Shaping a minibinder against a Mucilaginibacter response regulator

The target is a response regulator receiver domain-containing protein from Mucilaginibacter, and the sequence used here may be just one domain of it.

Target sequence: MIIPTSAVNTCIIDNNKIYAYGFKKLLSIKDLSNQVTHFDNGSEAIAHLRDPDNAQNLPDIIFLDLSMPVMDGWEFMKEFEEIKSQLGKKISVYILSSSIDSQDIDRAKNIPSISDYIFKPVDVQRLQEIFKDLQGIARQ

The starting minibinder, 91 residues long: HQSPEERKEMLVLADEVEAALWAGVAEVEKLMKEEGVKDKLIKGMAKKLKKKIRTTMKQARKDFTVAEVKFFGKQAQELIKLLVILIRDEN

The predicted pose of the binder on its target:
């Protein structure tokens, strides 16, 4: 097995536009994601998820920054928890942050919808493991 | 509005943050040259980062809080580290 075909749709919620575009480039280089959408803040992301017109275009995975000016990552998670059962699709949320604050890490561990806390910059091997798990593909 | 003590702390932090960021940019530029980077997105990211550091640190000394300087420093370091990954993994 040389190169798997990705079918995973990714959402990036991060107000650092340059970082988000670089992260999209990384996903493209490694052939990890089919579609990548980006929102500058949690409010825009929640509005997208709640819109019934987007029900067939929901992401499989969200990479969520914690520190955003309009709606921070914790506020996003609160809103997401309220709507997730209505979405009709399981969405995995990963925190992607440079915060090493133990309170942030512990808080994330206590939120069941958060799959893991990933430090920036993201480790390429770790990304490959995450996407492999989402595809349910045995190691090739 | 900051207290005089908070402003002194902010200015010291701004000097430290900017020095570290320019050191990181120098590393990125050295790697781009050594690896012969031609990718327009990677080069554009580096160019935008340098401009953002210059303009933001000028504004920071005018009116940022300590928290805002820390936030910007964190975001810029994230970009530097991501650029290093992109440069090395592209090759």
């Amino acid at each position: 097995m040389i190169i798997p075909t990705s079918a995973v749709n990714t959402c990036i919620i991060d107000n650092n536009k340059i970082y988000a575009y670089g992260f999209k480039k990384l996903l493209s280089i490694k052939d990890l994601s089919n579609q990548v959408t980006h929102f500058d803040n949690g409010s825009e992301a929640i509005a997208h998820l709640r819109d019934p017109d987007n029900a067939q275009n929901l992401p499989d995975i969200i990479f969520l920054d914690l520190s955003m000016p309009v709606m921070d990552g914790w506020e996003f998670m609160k809103e997401f928890e309220e709507i997730k059962s209505q979405l009709g699709k399981k969405i995995s949320v990963y925190i992607l942050s440079s915060s090493i604050d133990s309170q942030d890490i512990d808080r994330a561990k206590n939120i069941p919808s958060i799959s893991d806390y990933i430090f920036k910059p993201v480790d390429v091997q770790r990304l490959q493991e995450i996407f492999k798990d989402l595809q349910g593909i045995a190691r090739q | 509005h900051q207290s005089p003590e908070e402003r002194k702390e902010m200015l010291v932090l701004a000097d430290e943050v900017e020095a570290a960021l320019w050191a990181g940019v120098a590393e990125v530029e050295k790697l781009m040259k050594e690896e012969g980077v031609k990718d327009k997105l990677i080069k554009g990211m580096a160019k935008k980062l340098k401009k953002k550091i210059r303009t933001t640190m000028k504004q920071a000394r005018k009116d940022f809080t300590v928290a805002e300087v820390k936030f910007f420093g964190k975001q810029a370091q994230e970009l530097i580290k991501l650029l290093v990954i992109l440069i090395r993994d592209e090759n």

The site centres on a target helix carrying I18, Y19, G22, K25 and L26, bordered by loop residues such as N15, S67, S98, K120 and P121. The binder meets it mainly through its second and third helices. Every structure and every verdict on binding here comes from computation, not from experiment.

Each variant is compared with the parent, meaning the best design so far. Replacements are always in the binder.

Q: L79, on the binder's third helix, rests against the target's I18 and Y19. What does L79H do?

A: It is predicted to be damaging, and the variant has no reliable modelled placement on the target. Histidine's polar ring is probably a poor partner for these two largely nonpolar side chains.

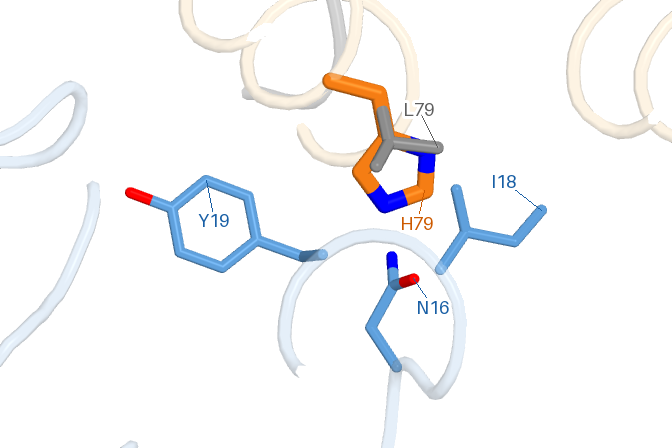
L79H is shown with the old side chain in gray, the new one in orange and the target's N16, I18 and Y19 in blue. In every panel, a dashed line is a polar contact in that particular model; the text follows the consensus of the predictions, so the two can differ.

Q: E90, near the end of the binder's third helix, only grazes the target's K25 and I29. How does E90D fare?

A: This replacement is predicted to be tolerated, with no real change, so the parent stays. The shorter aspartate holds no steady contact with the target, which suggests that the glutamate contributes little.

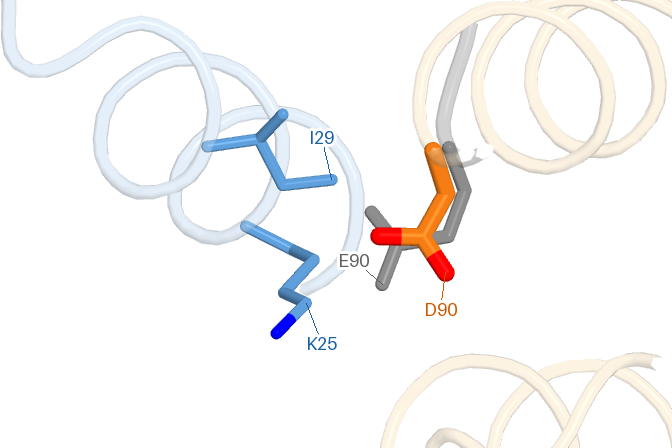
E90D is shown with the target's K25 and I29.

Q: M45, on the binder's second helix, lies against the target's I18 and G22, while L82, on the third, meets the target's Y19 and G22. What happens with M45H and L82V together?

A: The pair is predicted to be severely damaging, and no dependable bound arrangement emerges. Glycine has no side chain, so covering the target's G22 may take long nonpolar groups from the binder. One replacement adds polarity and the other shortens the reach, and their effects cannot be separated.

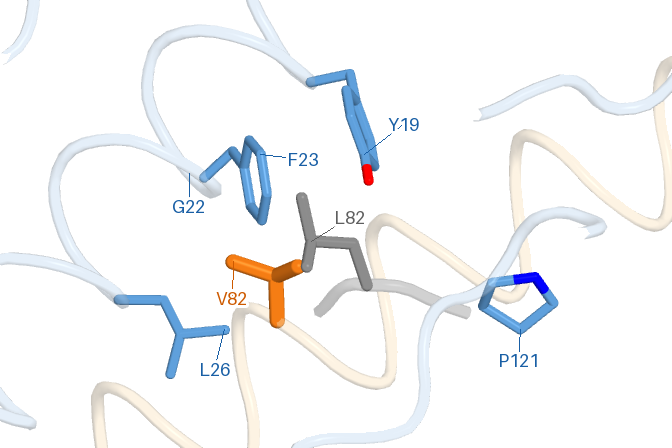
L82V is shown among the target's Y19, G22, F23, L26 and P121.

Q: The binder's Q75 hydrogen-bonds to the target's N15, and L86, further along the third helix, sits against the target's G22, K25 and L26. What comes of Q75N with L86W?

A: Together they are predicted to be highly damaging, leaving the binder's position uncertain. Asparagine may fall short of its partner, tryptophan may crowd the target helix, or both.

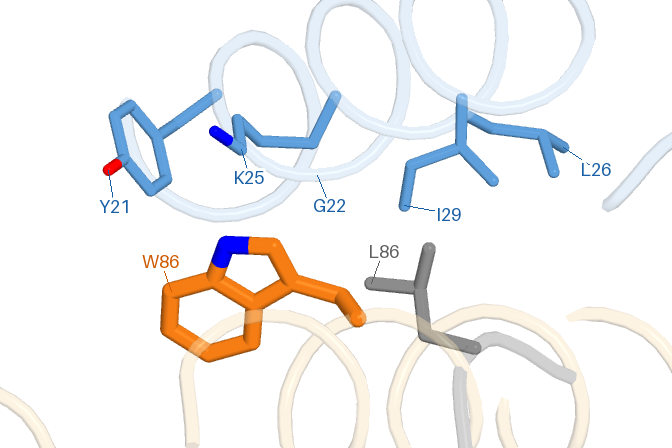
L86W appears beside the target's Y21, G22, K25, L26 and I29.

Q: K81, on the binder's third helix, leans on the target's P121. Does K81L make a difference?

A: Hardly: it is predicted to be tolerated and is not carried forward. Leucine touches the same proline, so the contact probably needs only the hydrocarbon that both side chains offer.

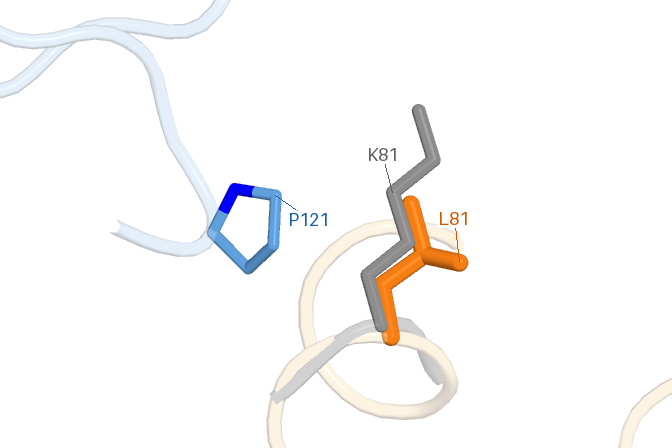
K81L is shown next to the target's P121.

Q: The binder's L82 covers the target's Y19 and G22. What about its isomer, in L82I?

A: The swap is predicted to be damaging. Isoleucine still meets both residues, but elsewhere the binder's L41 loses contact with the target's K25. Branching closer to the backbone may shift how the binder sits, even though size and nonpolar character are unchanged.

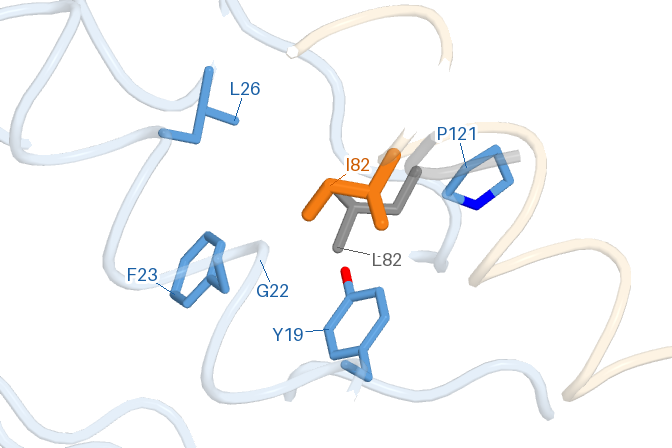
L82I is drawn with the target's Y19, G22, F23, L26 and P121.

Q: The binder's L86 lies across the target's G22, K25 and L26. How does L86H do on its own?

A: Histidine here is predicted to be strongly damaging, and the complex cannot be modelled with confidence. The likely reason is that glycine, leucine and the stem of a lysine form a nonpolar surface that suits a polar ring poorly.

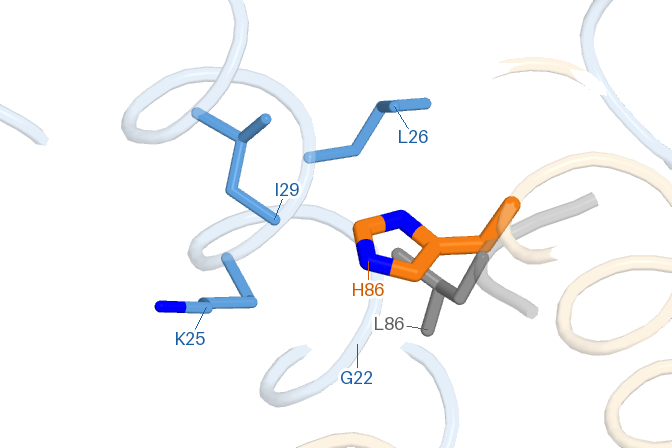
L86H is shown beside the target's G22, K25, L26 and I29.

Q: The binder's L79 contacts the target's I18 and Y19. What does the larger side chain of L79W bring?

A: It is predicted to be damaging, with no trustworthy placement of the binder. Both rings tried here fare worse than leucine, so bulk or shape may matter as well as polarity.

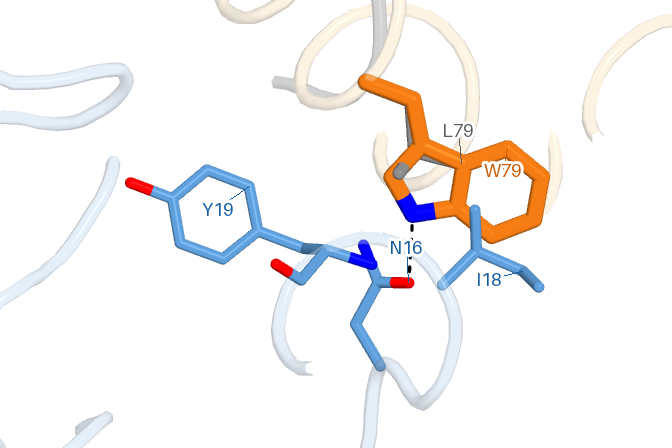
L79W is drawn with the target's N16, I18 and Y19.

Q: The binder's Q75 hydrogen-bonds to the target's N15. One turn along, E78 touches the target's Y19, hydrogen-bonds to its S98 and forms a salt bridge with its K120. What follows from Q75G plus E78F?

A: This variant is predicted to be very damaging, and its binding mode is unresolved. Neither new residue can make those side-chain bonds, and glycine also tends to destabilize helices. Either replacement could be responsible.

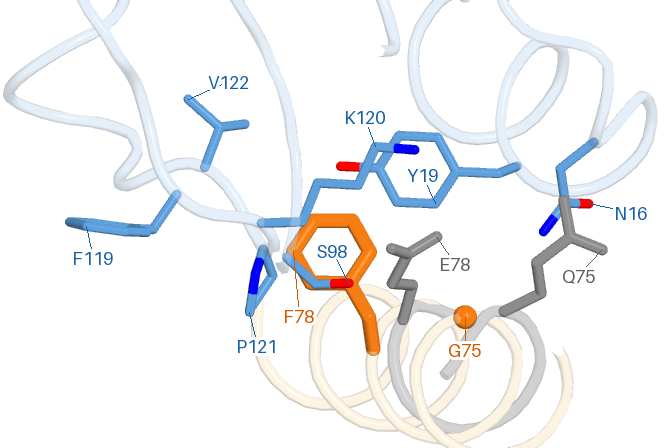
E78F and Q75G are laid onto the parent's pose, near target residues including N16, Y19, S98, K120 and P121.

Q: What if the binder's L86, in contact with the target's G22, K25 and L26, shrinks through L86S?

A: Serine is predicted to be severely damaging, and no convincing complex results. It is small and polar, and probably leaves this patch uncovered. Taken with histidine, it points to a need for a fitted nonpolar side chain.

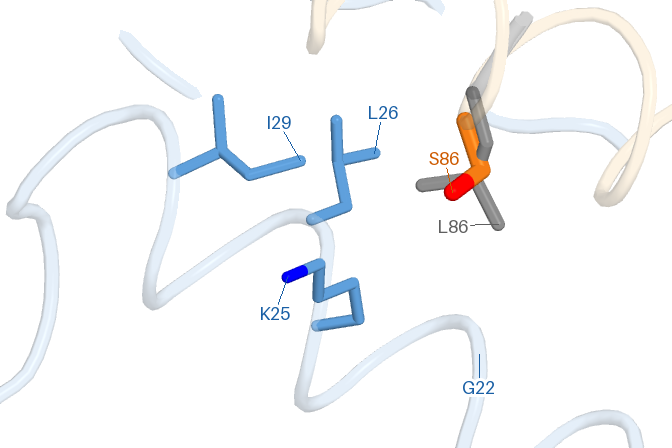
L86S is overlaid on the parent's pose, with the target's G22, K25, L26 and I29.

Q: The binder's E78 engages the target's Y19, S98 and K120, and the binder's K81 touches the target's P121. How do E78W and K81H fare together?

A: The combination is predicted to be highly damaging, and the model settles on no clear arrangement. Both variants with a large aromatic residue at position 78 do badly, hinting at crowding, but each carries a second replacement.

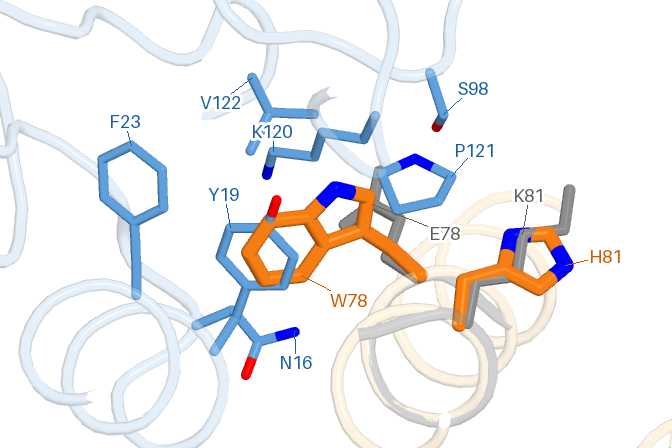
E78W and K81H are placed on the parent's pose, among target residues including Y19, S98, K120 and P121.

Q: L41, on the binder's second helix, rests against the target's K25. What is the effect of L41E?

A: It is predicted to be strongly advantageous, and this variant becomes the parent. Glutamate keeps the contact with the target's K25 and adds a salt bridge to it, while also touching and hydrogen-bonding to the target's Y21. The gain probably comes from pairing with polar groups to which leucine cannot bond.

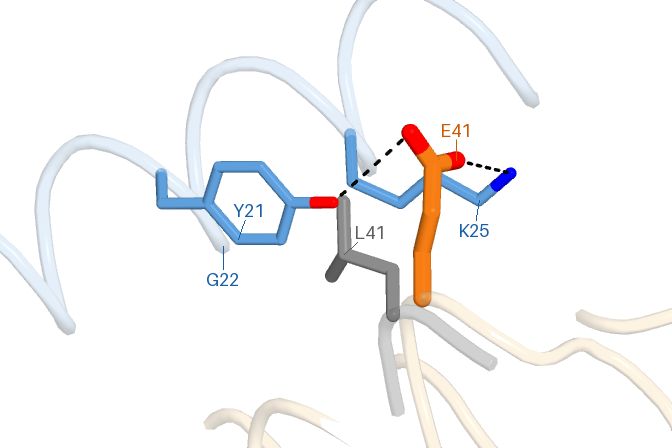
L41E is shown with the target's Y21, G22 and K25.

Q: In the new parent, Q75 only brushes the target's N15 and N16, while the binder's L79 lies against the target's N16, I18 and Y19. What do Q75N and L79W do here?

A: They are predicted to be very damaging, and the binder finds no reliable position. Tryptophan's bulk is a plausible cause, given its result in the earlier parent, though the shorter side chain at position 75 may contribute.

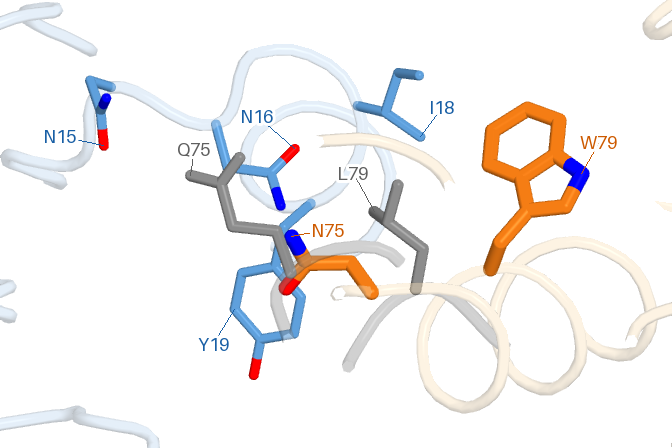
L79W and Q75N appear with the target's N15, N16, I18 and Y19.

Q: The binder's E78 hydrogen-bonds to the target's S98 and forms a salt bridge with its K120. Late in the same binder helix, D89 forms another with the target's K30. What happens when the acids trade lengths, in E78D and D89E?

A: The exchange is predicted to be highly advantageous, and both replacements join L41E in the parent. D78 keeps the hydrogen bond and still touches the target's K120, although that salt bridge is lost. E89 keeps its own salt bridge and now also reaches the target's L26. The new lengths may seat the helix better, but neither replacement can be credited alone.

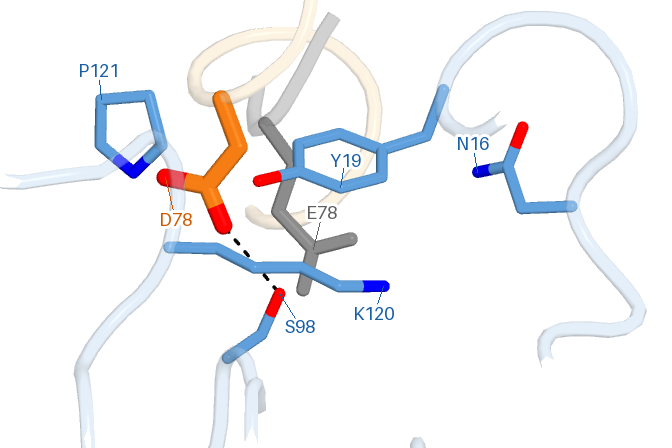
E78D is drawn with the target's N16, Y19, S98, K120 and P121.

Q: The binder's L79 sits against the target's I18 and Y19 in this parent. How does L79V turn out?

A: Valine is predicted to be advantageous and is carried forward. It keeps both contacts, and the binder's Q75 gains a hydrogen bond to the target's N15, along with contact and a backbone hydrogen bond to the target's N16. A smaller nonpolar residue may let the helix settle against this loop, which would also fit the results with histidine and tryptophan.

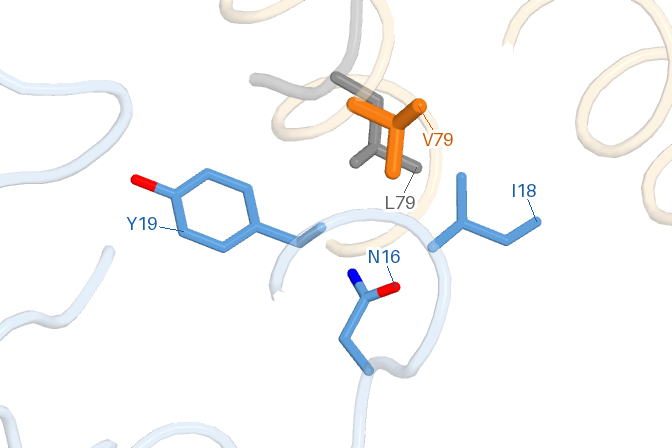
L79V is shown beside the target's N16, I18 and Y19.

Q: F71, on the binder's third helix, touches the target's S67. What does the added hydroxyl of F71Y do?

A: It is predicted to be tolerated, with no clear gain, and the parent keeps phenylalanine. Tyrosine retains the contact and hydrogen-bonds to the target's N15 and to the backbone of its S67. These bonds may merely replace ones otherwise made with water.

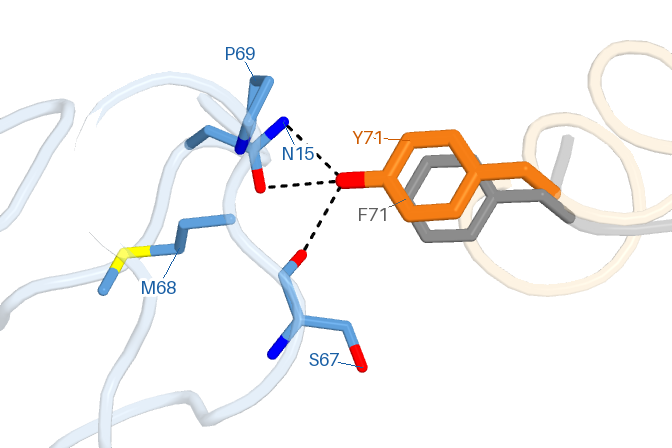
F71Y appears with the target's N15, S67, M68 and P69.

Q: The binder's Q75 now hydrogen-bonds to the target's N15, and meets the target's N16 through packing and a backbone hydrogen bond. What about Q75M?

A: Methionine is predicted to be strongly damaging. The contacts with N16 survive, but the bond to N15 disappears. Farther away, the binder's D39 loses its salt bridge to the target's K25, and the binder's E41 no longer nestles against the target's Y21 and K25. The glutamine amide may help hold the whole binder in register in this parent.

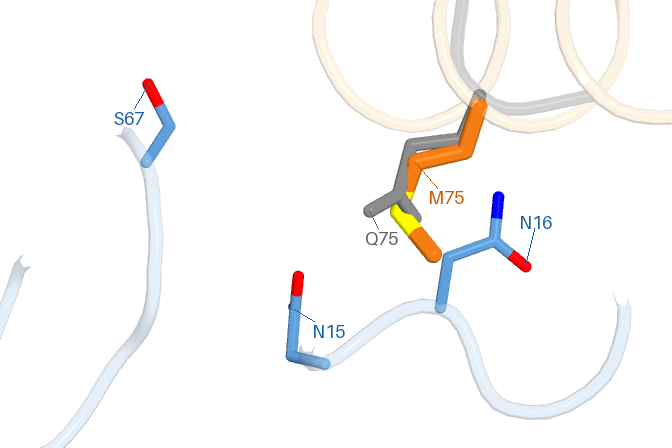
Q75M is drawn with the target's N15, N16 and S67.

Q: K52, on the binder's second helix, lies against the target's I18. How does K52V fare?

A: The replacement is predicted to be tolerated, and the parent is unchanged. Valine touches the same isoleucine, so a modest nonpolar contact seems to serve as well as the lysine stem.

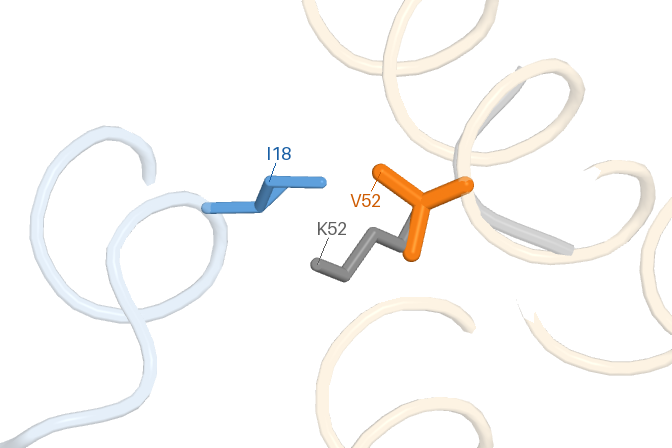
K52V is shown next to the target's I18.

Q: The binder's D78 touches the target's Y19 and K120 and hydrogen-bonds to its S98. What happens with D78I?

A: Isoleucine is predicted to be tolerated, about level with the parent, and is not kept. It lies against the target's Y19, S98, K120 and P121, while the binder's Q75 leaves the target's N15 and N16 to hydrogen-bond to S98. Added packing and this new bond may offset what is lost, so an acid appears optional here.

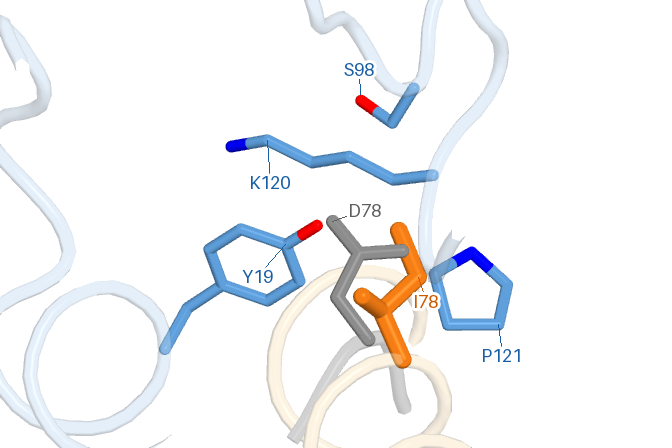
D78I is shown among the target's Y19, S98, K120 and P121.

The best design overall carries L41E, E78D, L79V and D89E, and is predicted to bind far better than the start.

Its sequence: HQSPEERKEMLVLADEVEAALWAGVAEVEKLMKEEGVKDKEIKGMAKKLKKKIRTTMKQARKDFTVAEVKFFGKQAQDVIKLLVILIREEN

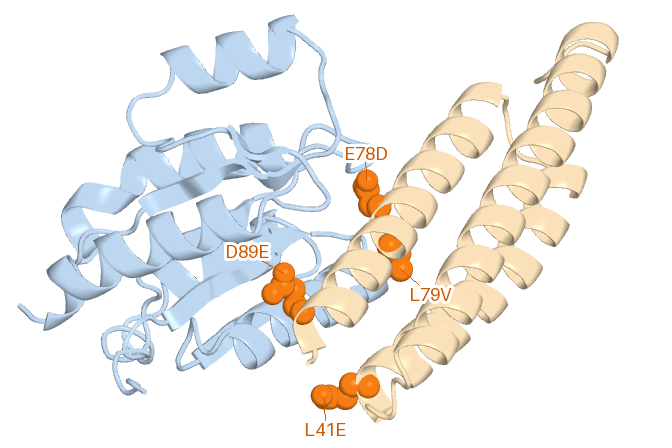
The whole final complex shows the target in pale blue and the binder in pale orange, with side chains that differ from the start as orange spheres.

What does this target want from a binder? The predictions favor a closely fitted nonpolar core over the target's I18, Y19, G22 and L26. That means leucine at binder positions 82 and 86 and a compact valine at 79. The binder's M45 and I85 complete this surface in the model, although neither is varied alone.

Around the core, the predictions favor polar partners of suitable length. Glutamate at binder position 41 joins D39 in pairing with the target's K25, and glutamine at 75 bonds to the target's N15 and N16. Aspartate at 78 and glutamate at 89, facing the target's S98 and K30 respectively, are favored as a pair, though isoleucine serves about equally at 78. Binder positions 52, 71, 81 and 90 each accept the one replacement tried there alone, without predicted benefit.

The predictions argue against histidine or tryptophan at binder position 79, branching near the backbone at 82, polar side chains at 86 and methionine in place of the amide at 75. Large aromatic residues at 78 or 86 and histidine at 45 also look risky, though they appear only alongside other replacements.